# Mutating a nanobody against an Apple domain-containing protein

The target is an Apple domain-containing protein from *Penicillium brevicompactum*.

Target sequence: MPSIYASVFLATALALSGAQASSECYQSVHNSTMGFFSGAAFSFSYEVQTAADCLNWCGSLEKCQAWLYVGTECDLYRTAPLSVAEIPGFTLGACV

Starting nanobody, numbered sequentially along the chain: EVQLVESGGGLVQAGGSLRLSCVASGITISRRAMAWYRQPPGNERDWVATIVSTETFYADSVKGRFTVSRDNAKNTLYLQMNSLEPEDTATYYCWDFRSQIWGQGTLVTVSS

Predicted structure:
Amino acid sequence: MPSIYASVFLATALALSGAQASSECYQSVHNSTMGFFSGAAFSFSYEVQTAADCLNWCGSLEKCQAWLYVGTECDLYRTAPLSVAEIPGFTLGACV
Amino acid sequence: EVQLVESGGGLVQAGGSLRLSCVASGITISRRAMAWYRQPPGNERDWVATIVSTETFYADSVKGRFTVSRDNAKNTLYLQMNSLEPEDTATYYCWDFRSQIWGQGTLVTVSS
Repeated sequence: MPSIYASVFLATALALSGAQASSECYQSVHNSTMGFFSGAAFSFSYEVQTAADCLNWCGSLEKCQAWLYVGTECDLYRTAPLSVAEIPGFTLGACV
Repeated sequence: EVQLVESGGGLVQAGGSLRLSCVASGITISRRAMAWYRQPPGNERDWVATIVSTETFYADSVKGRFTVSRDNAKNTLYLQMNSLEPEDTATYYCWDFRSQIWGQGTLVTVSS
């Protein structure tokens, strides 16, 4: 089944310019990549089963611009990362 | 307020061992993603090791020699460093992913 974002985008163009830009950046997935941010994550969970679930959680929140996923931990950030590093085990969702 | 305080650095001969400690306050480190980094003199800060819950990851240069662990009762992260080489000389930092806070660092000098 195609993603709800793909279907909604084609049918209605529901994206708001500011919110959509933030939402779109969270969709940029970088494997084996860790991000360094200017501040702490605003939300987290240890019980996120996949990186896709972390991405979808960030996408459901207007203030989420980036996410970091490792193991079953998903950390959500209000800003893009300041820098990134290649580190095994991490998945980053952000415009870099 | 989150604070991370590293200790255990010092001067050691090549082939020797040290254990570094990072005592955390303002957070509980249990299950938390945390890392060790090091900054060799005149160089950039390099990743050393990461612990996530019970899973651990290491830079290729330290695999088999370094072990990251934690003691939840003492709220302390450890880095056991064995078979030390002069190239391991650096200031070692612990780092908390969620808070994005660094410790102050502890200097390790490995002499030949």

All structures and binding effects here are computed, and only experiments could confirm them.

## Trial 1: W95L

The starting design is the first baseline. Its Trp95, in CDR3, lies against target Met34 and Phe36. The W95L variant is predicted to be a worse binder, and it has no reliably modelled pose. Leucine is still hydrophobic, but it may be too small to cover these residues as the broad indole ring does.

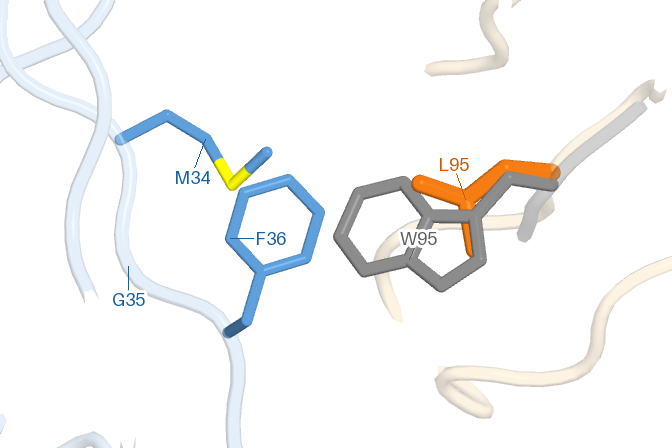
W95L beside target Met34, Gly35 and Phe36, with the old side chain gray, the new one orange and target residues blue. The close-ups each come from a single predicted structure, whose polar contacts are dashed; the discussion ignores those that don't recur across predictions.

## Trial 2: R31S

Arg31, in CDR1, rests on target Tyr46 and forms a salt bridge with target Glu47. The predicted outcome of R31S is a large loss of affinity. The variant cannot be placed with confidence. Serine gives up both length and positive charge, and either could matter beside an aromatic ring and an acid.

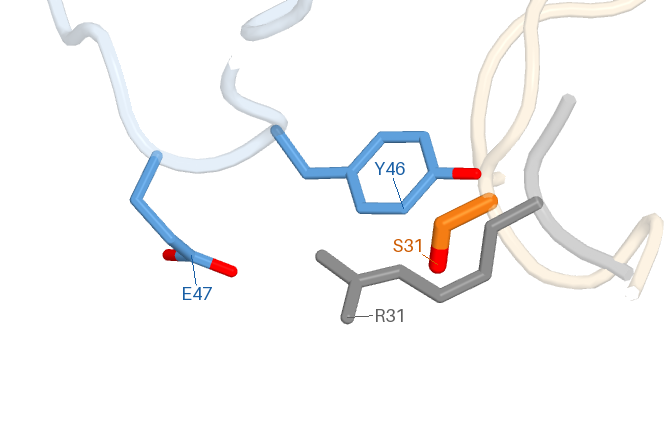
R31S with target Tyr46 and Glu47.

## Trial 3: T50V+V52L+S99Y

In CDR2, Thr50 touches target Phe90 and Val52 touches target Val70, while Ser99 in CDR3 only grazes target Gly39 and Ala40. With T50V+V52L+S99Y, the nanobody is predicted to bind less avidly. No dependable pose emerges. The larger residues at 52 and 99 could crowd the interface, but their effects cannot be separated from the loss of the hydroxyl at 50.

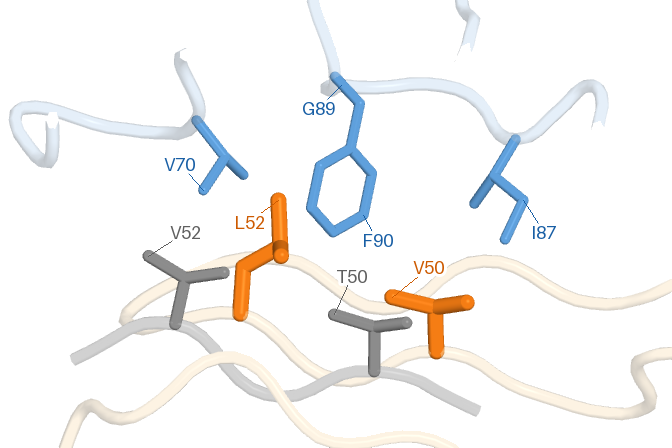
T50V and V52L with target Val70, Ile87, Gly89 and Phe90.

## Trial 4: R98K

Arg98, in CDR3, lies against target Phe44 and Tyr46, hydrogen-bonds to that tyrosine and forms salt bridges with target Glu73 and Asp75. Its backbone also hydrogen-bonds to that of target Ala41. Introducing R98K is expected to make binding much weaker. The pose becomes uncertain even though the charge is retained. Lysine's compact amino group probably cannot replace a flat guanidinium group that donates hydrogen bonds in several directions.

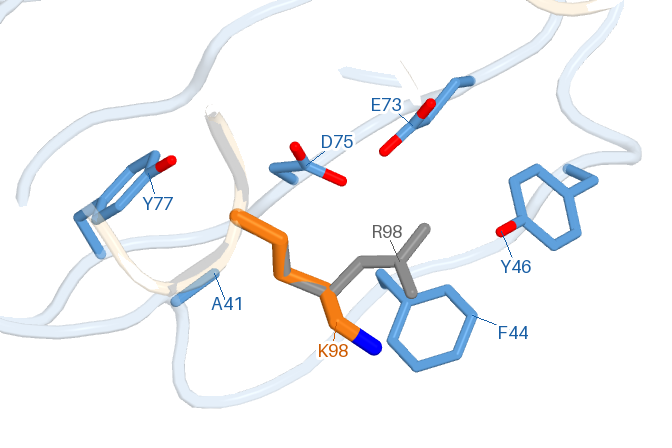
R98K, laid onto the baseline pose, with target Ala41, Phe44, Tyr46, Glu73, Asp75 and Tyr77.

## Trial 5: R31W

This mutation puts a large aromatic residue in place of Arg31, the partner of target Tyr46 and Glu47. The R31W variant is predicted to be a much worse binder, and modelling gives it no clear placement. Tryptophan could in principle stack on a tyrosine, but its poor showing alongside serine suggests that the site favors a long, flexible, positively charged side chain over bulk alone.

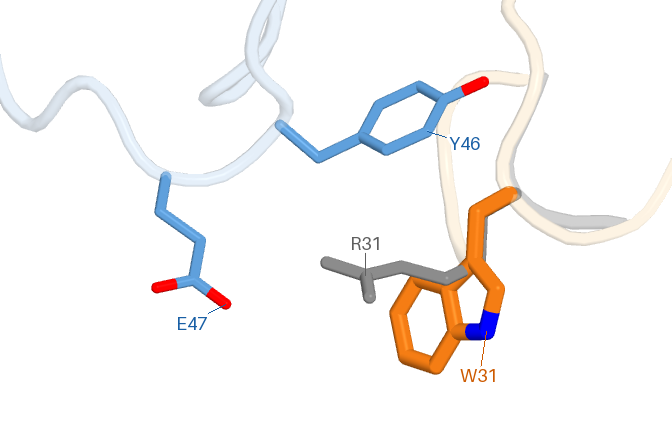
R31W with target Tyr46 and Glu47.

## Trial 6: R98G

Glycine removes the whole Arg98 side chain, which reaches target Phe44, Tyr46, Glu73 and Asp75. For R98G, the prediction is a loss of affinity. Again there is no trustworthy pose. Losing the packing and salt bridges is a likely cause, though the contacts do not explain why the penalty is milder than with lysine.

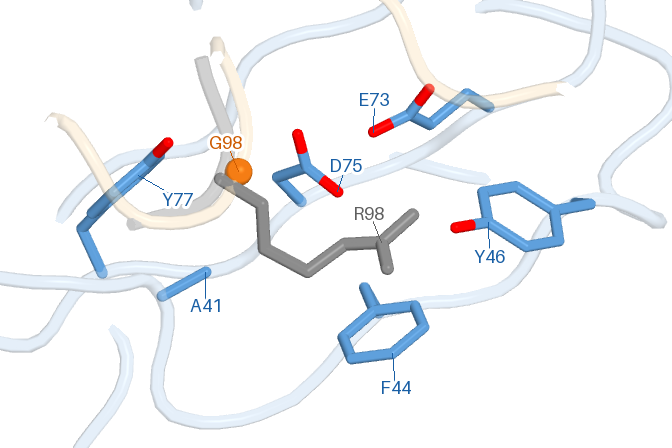
R98G with target Ala41, Phe44, Tyr46, Glu73, Asp75 and Tyr77.

## Trial 7: V52T+T54R+F57Y

All three positions lie in CDR2. Val52 touches target Val70, Thr54 has no consistent partner, and Phe57 covers target Pro88 and Gly89. With V52T+T54R+F57Y, the nanobody is predicted to bind far more avidly, and this variant becomes the baseline.

Thr52 and Tyr57 keep their predecessors' contacts, while Arg54 reaches target Gly71 and Thr72. Binder Ser53 gains a hydrogen bond to target Thr72, and binder Gln100 loses its packing on target Tyr77. The longer side chain at 54 plausibly extends the interface while the other mutations add polarity with little change of shape, but none can be credited individually.

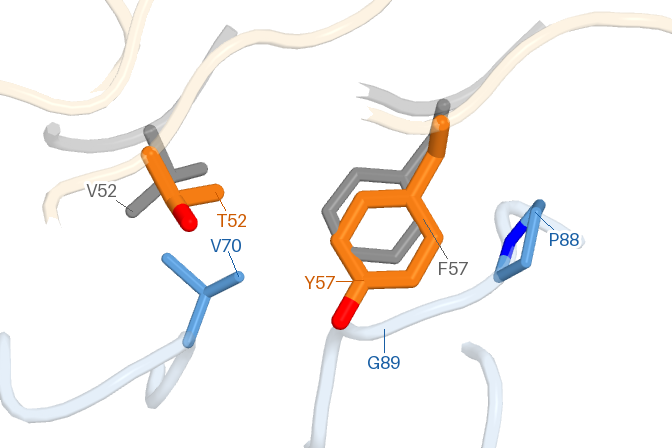
F57Y and V52T with target Val70, Pro88 and Gly89.

## Trial 8: R98L

In the new baseline, Arg98 still lies against target Phe44 and Tyr46 and pairs with target Glu73 and Asp75. Adding R98L is expected to weaken binding greatly.

Leu98 keeps the backbone hydrogen bond to target Ala41 and touches target Phe44 and Asp75, but the salt bridges and its contacts with Tyr46 disappear. Binder Arg32 picks up a hydrogen bond to that tyrosine, apparently too little to compensate. A hydrocarbon side chain seems a poor partner for the acidic part of this site.

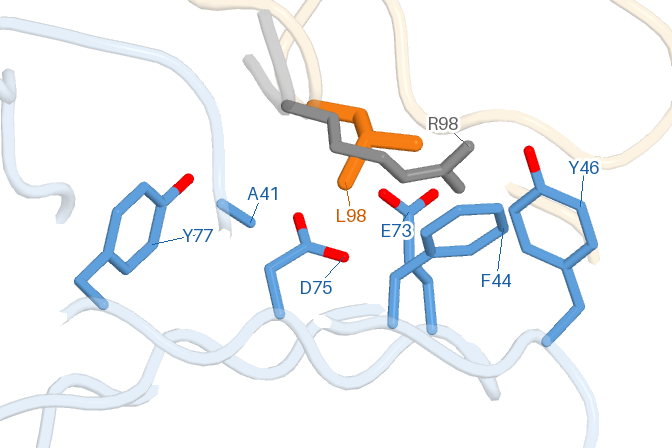
R98L with target Ala41, Phe44, Tyr46, Glu73, Asp75 and Tyr77.

## Trial 9: T52Y

Thr52 sits against target Val70 in the CDR2 part of the interface. The T52Y variant is modelled as a much worse binder. Its position on the target is unresolved. A space that accepts valine or threonine likely has too little room for an aromatic ring.

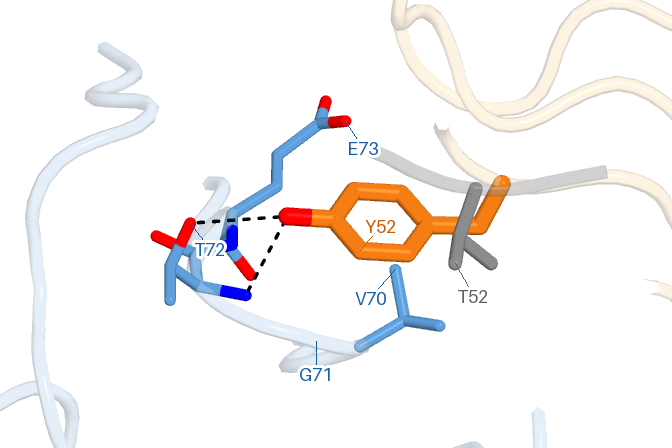
T52Y with target Val70, Gly71, Thr72 and Glu73.

## Trial 10: R31N+A33S+R54M

In CDR1, Arg31 engages target Tyr46 and Glu47, and the Ala33 backbone hydrogen-bonds to target Glu73. In CDR2, Arg54 meets target Gly71 and Thr72. The predicted outcome of R31N+A33S+R54M is a large drop in affinity. No convincing pose is found. A short, neutral residue at 31 could be enough to explain this, as R31S suggests, so the trial says little about the other mutations.

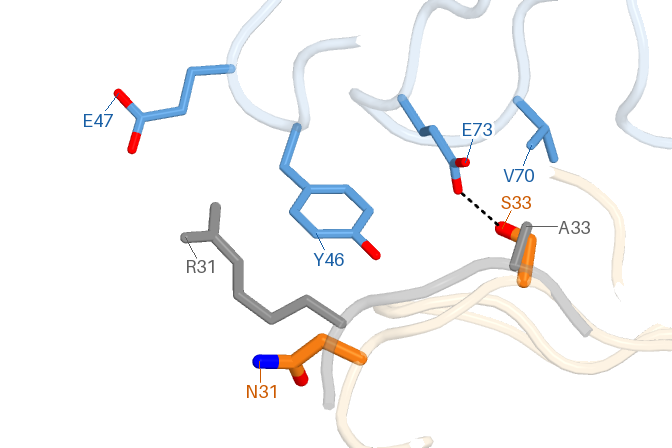
R31N and A33S with target Tyr46, Glu47, Val70 and Glu73.

## Trial 11: S30R+F97W+R98M

Ser30, in CDR1, just brushes target Tyr46. Phe97, in CDR3, lies against target Met34 and Phe90, with a backbone hydrogen bond to target Tyr77, and Arg98 pairs with target Glu73 and Asp75. With S30R+F97W+R98M, the nanobody is predicted to bind far less avidly.

Arg30 remains peripheral, and Trp97 keeps the old contacts while adding target Leu68. Met98 fills much of the arginine's space but loses the salt bridges and the hydrogen bond to target Tyr46. Those losses probably outweigh any extra packing, although the tryptophan may also be unfavorable.

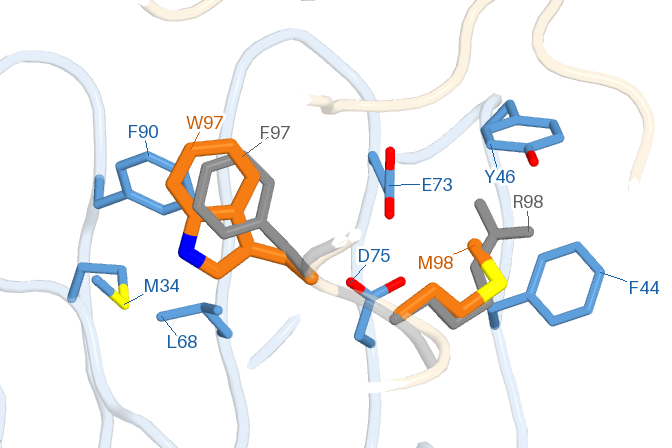
R98M and F97W with target Met34, Phe44, Tyr46, Leu68, Glu73, Asp75 and Phe90.

## Trial 12: S53G

Ser53, in CDR2, hydrogen-bonds to target Thr72. Adding S53G is expected to make binding tighter, and the mutation joins the baseline.

Gly53 has no lasting contact with the target, and binder Trp102 loses its packing on target Phe36 in this model. The contacts therefore do not explain the gain. One possibility is that glycine lets the loop adopt a less strained backbone conformation.

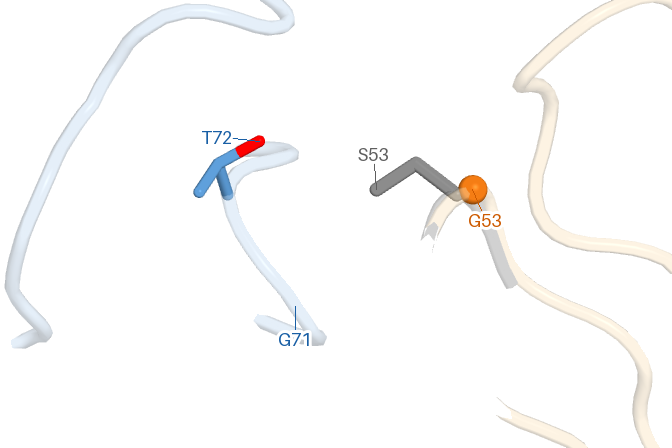
S53G with target Gly71 and Thr72.

## Trial 13: T52I

Isoleucine keeps the β-branching of Thr52, the neighbor of target Val70, but is larger and nonpolar. The T52I variant is predicted to be a much worse binder, with no well-defined pose. Because valine is accommodated in the starting design, size is a likelier cause than the missing hydroxyl. Tyrosine and the leucine-containing variant fit the same pattern.

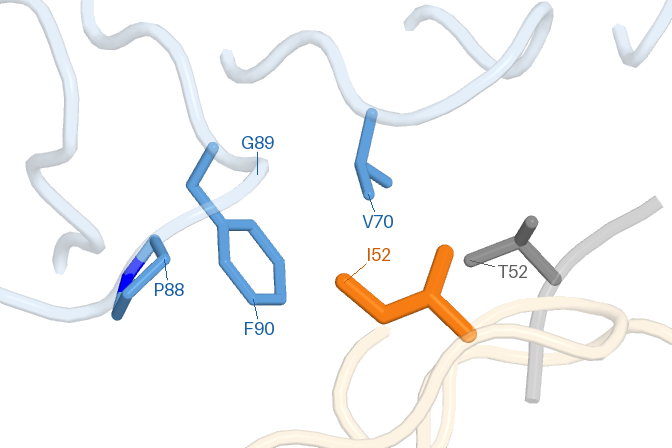
T52I with target Val70, Pro88, Gly89 and Phe90.

## Trial 14: F97V

Phe97 contacts target Met34 and Phe90, while its backbone hydrogen-bonds to target Tyr77. For F97V, the prediction is a gain of affinity, and this variant becomes the baseline.

Val97 preserves all these interactions. Binder Ala33 now touches target Phe90 and binder Trp95 registers a contact with target Met34, although binder Arg54 no longer touches target Thr72. The smaller side chain may let its neighbors settle closer to the hydrophobic surface.

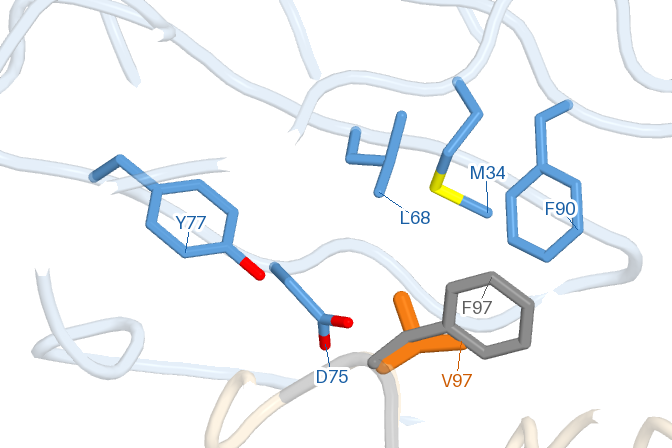
F97V with target Met34, Leu68, Asp75, Tyr77 and Phe90.

## Trial 15: R32L

Arg32, in CDR1, makes only glancing contact with target Tyr46 and Glu73. With R32L, the nanobody is predicted to bind less avidly.

Leu32 packs against target Tyr46, binder Arg31 gains a hydrogen bond to that residue's backbone, and binder Tyr37 reaches target Ile87. However, binder Arg98 loses its packing on Tyr46 and its salt bridges with target Glu73 and Asp75. The new contacts appear to come at the expense of more valuable ones nearby.

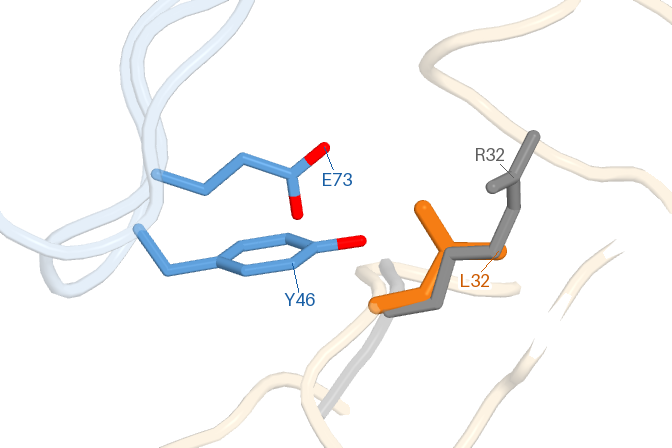
R32L with target Tyr46 and Glu73.

## Trial 16: R32S+Y57F+R98G

Arg32 sits at the margin of target Tyr46 and Glu73, Tyr57 covers target Pro88 and Gly89, and Arg98 spans target Phe44, Tyr46, Glu73 and Asp75. Adding R32S+Y57F+R98G is expected to make binding much weaker.

Ser32 touches target Tyr46 and Phe57 keeps the tyrosine's contacts, but Gly98 retains only the backbone hydrogen bond to target Ala41. Binder Gln100 gains a hydrogen bond to target Tyr77, while binder Ala33 and Val97 lose target Phe90 and Met34, respectively. Removing Arg98 probably contributes, since R98G alone is also unfavorable.

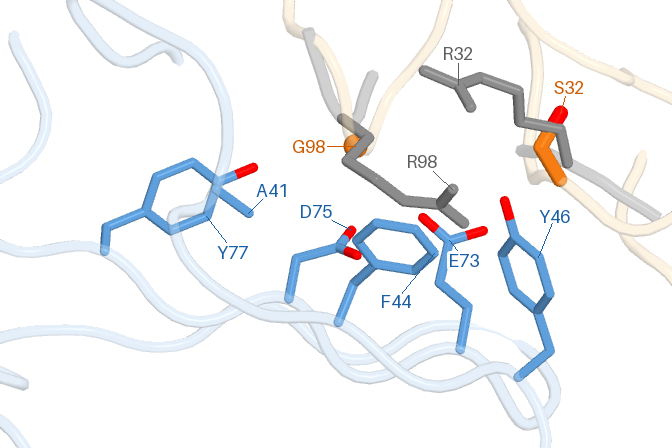
R98G and R32S with target Ala41, Phe44, Tyr46, Glu73, Asp75 and Tyr77.

## Trial 17: T50S+V97I+Q100R

Thr50 touches target Phe90, and Val97 touches target Met34 and Phe90. Gln100, in CDR3, lies along target Phe36, Phe37 and Gly39 and hydrogen-bonds to the Phe37 backbone. The T50S+V97I+Q100R variant is modelled as a much worse binder. It yields no reliable pose. Reduced packing at 50, a poorer fit at 97 or a disrupted hydrogen bond at 100 could each be responsible.

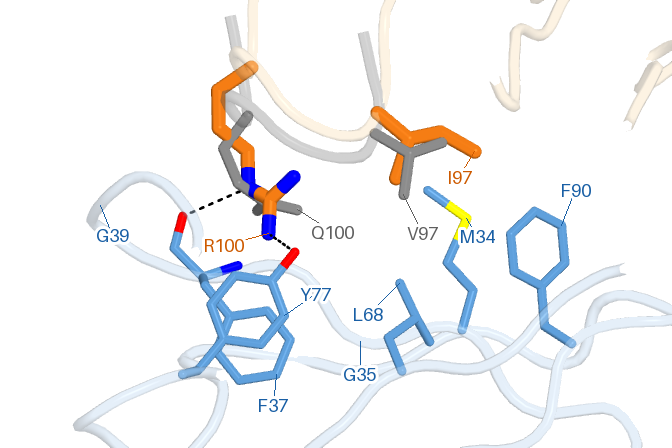
Q100R and V97I with target Met34, Gly35, Phe37, Gly39, Leu68, Tyr77 and Phe90.

## Trial 18: R31K

Arg31 still rests on target Tyr46 and pairs with target Glu47. The predicted outcome of R31K is essentially no change in affinity, so the baseline keeps arginine.

Lys31 maintains the Tyr46 contact without the salt bridge. That particular bond thus seems dispensable, provided the side chain stays long and positively charged. The same substitution is poorly tolerated at 98, where the geometry is presumably more exacting.

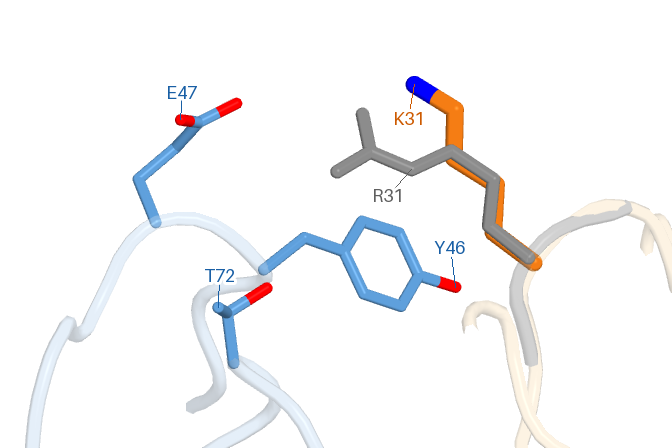
R31K with target Tyr46, Glu47 and Thr72.

## The resulting design

The best design is the baseline from trial 14, carrying V52T+S53G+T54R+F57Y+F97V. Its interface is modelled with confidence, and it is predicted to bind far better than the starting nanobody.

Final sequence: EVQLVESGGGLVQAGGSLRLSCVASGITISRRAMAWYRQPPGNERDWVATITGRETYYADSVKGRFTVSRDNAKNTLYLQMNSLEPEDTATYYCWDVRSQIWGQGTLVTVSS

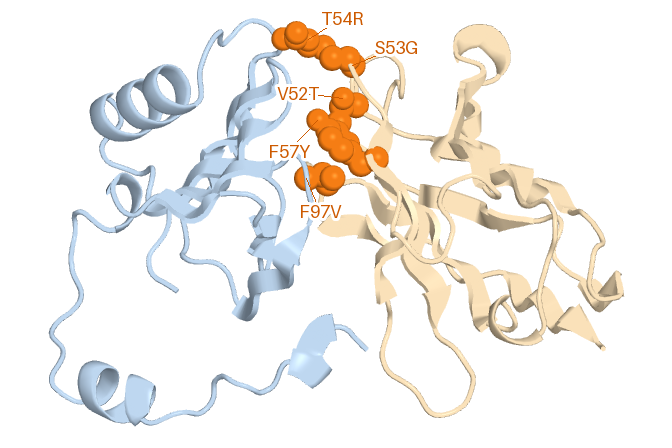
The whole final complex, with the target pale blue, the binder pale orange and side chains that differ from the start as orange spheres.

## What the predictions favor

Around target Phe44, Tyr46, Glu73 and Asp75, the predictions favor arginine at binder position 98, with no tested substitute matching it. Position 31, beside target Tyr46 and Glu47, needs a long cationic side chain and accepts arginine or lysine. Arg32 is worth keeping, since replacing it can disturb Arg98.

On the hydrophobic surface formed by target Met34, Phe36 and Phe90, the predictions prefer tryptophan to leucine at binder position 95, but valine to phenylalanine at 97. Binder Ala33, Thr50 and Gln100 and the framework residues Tyr37, Trp47 and Trp102 complete the final interface, although none is tested alone.

In CDR2, the favored arrangement is a small residue at 52 against target Val70, glycine at 53, arginine at 54 beside target Gly71, and tyrosine at 57 over target Pro88 and Gly89. Thr52, Arg54 and Tyr57 show their predicted benefit only as a group. The changes to avoid are enlarging position 52, removing the charge at 31, and trading the polar network of Arg98 for extra hydrophobic packing.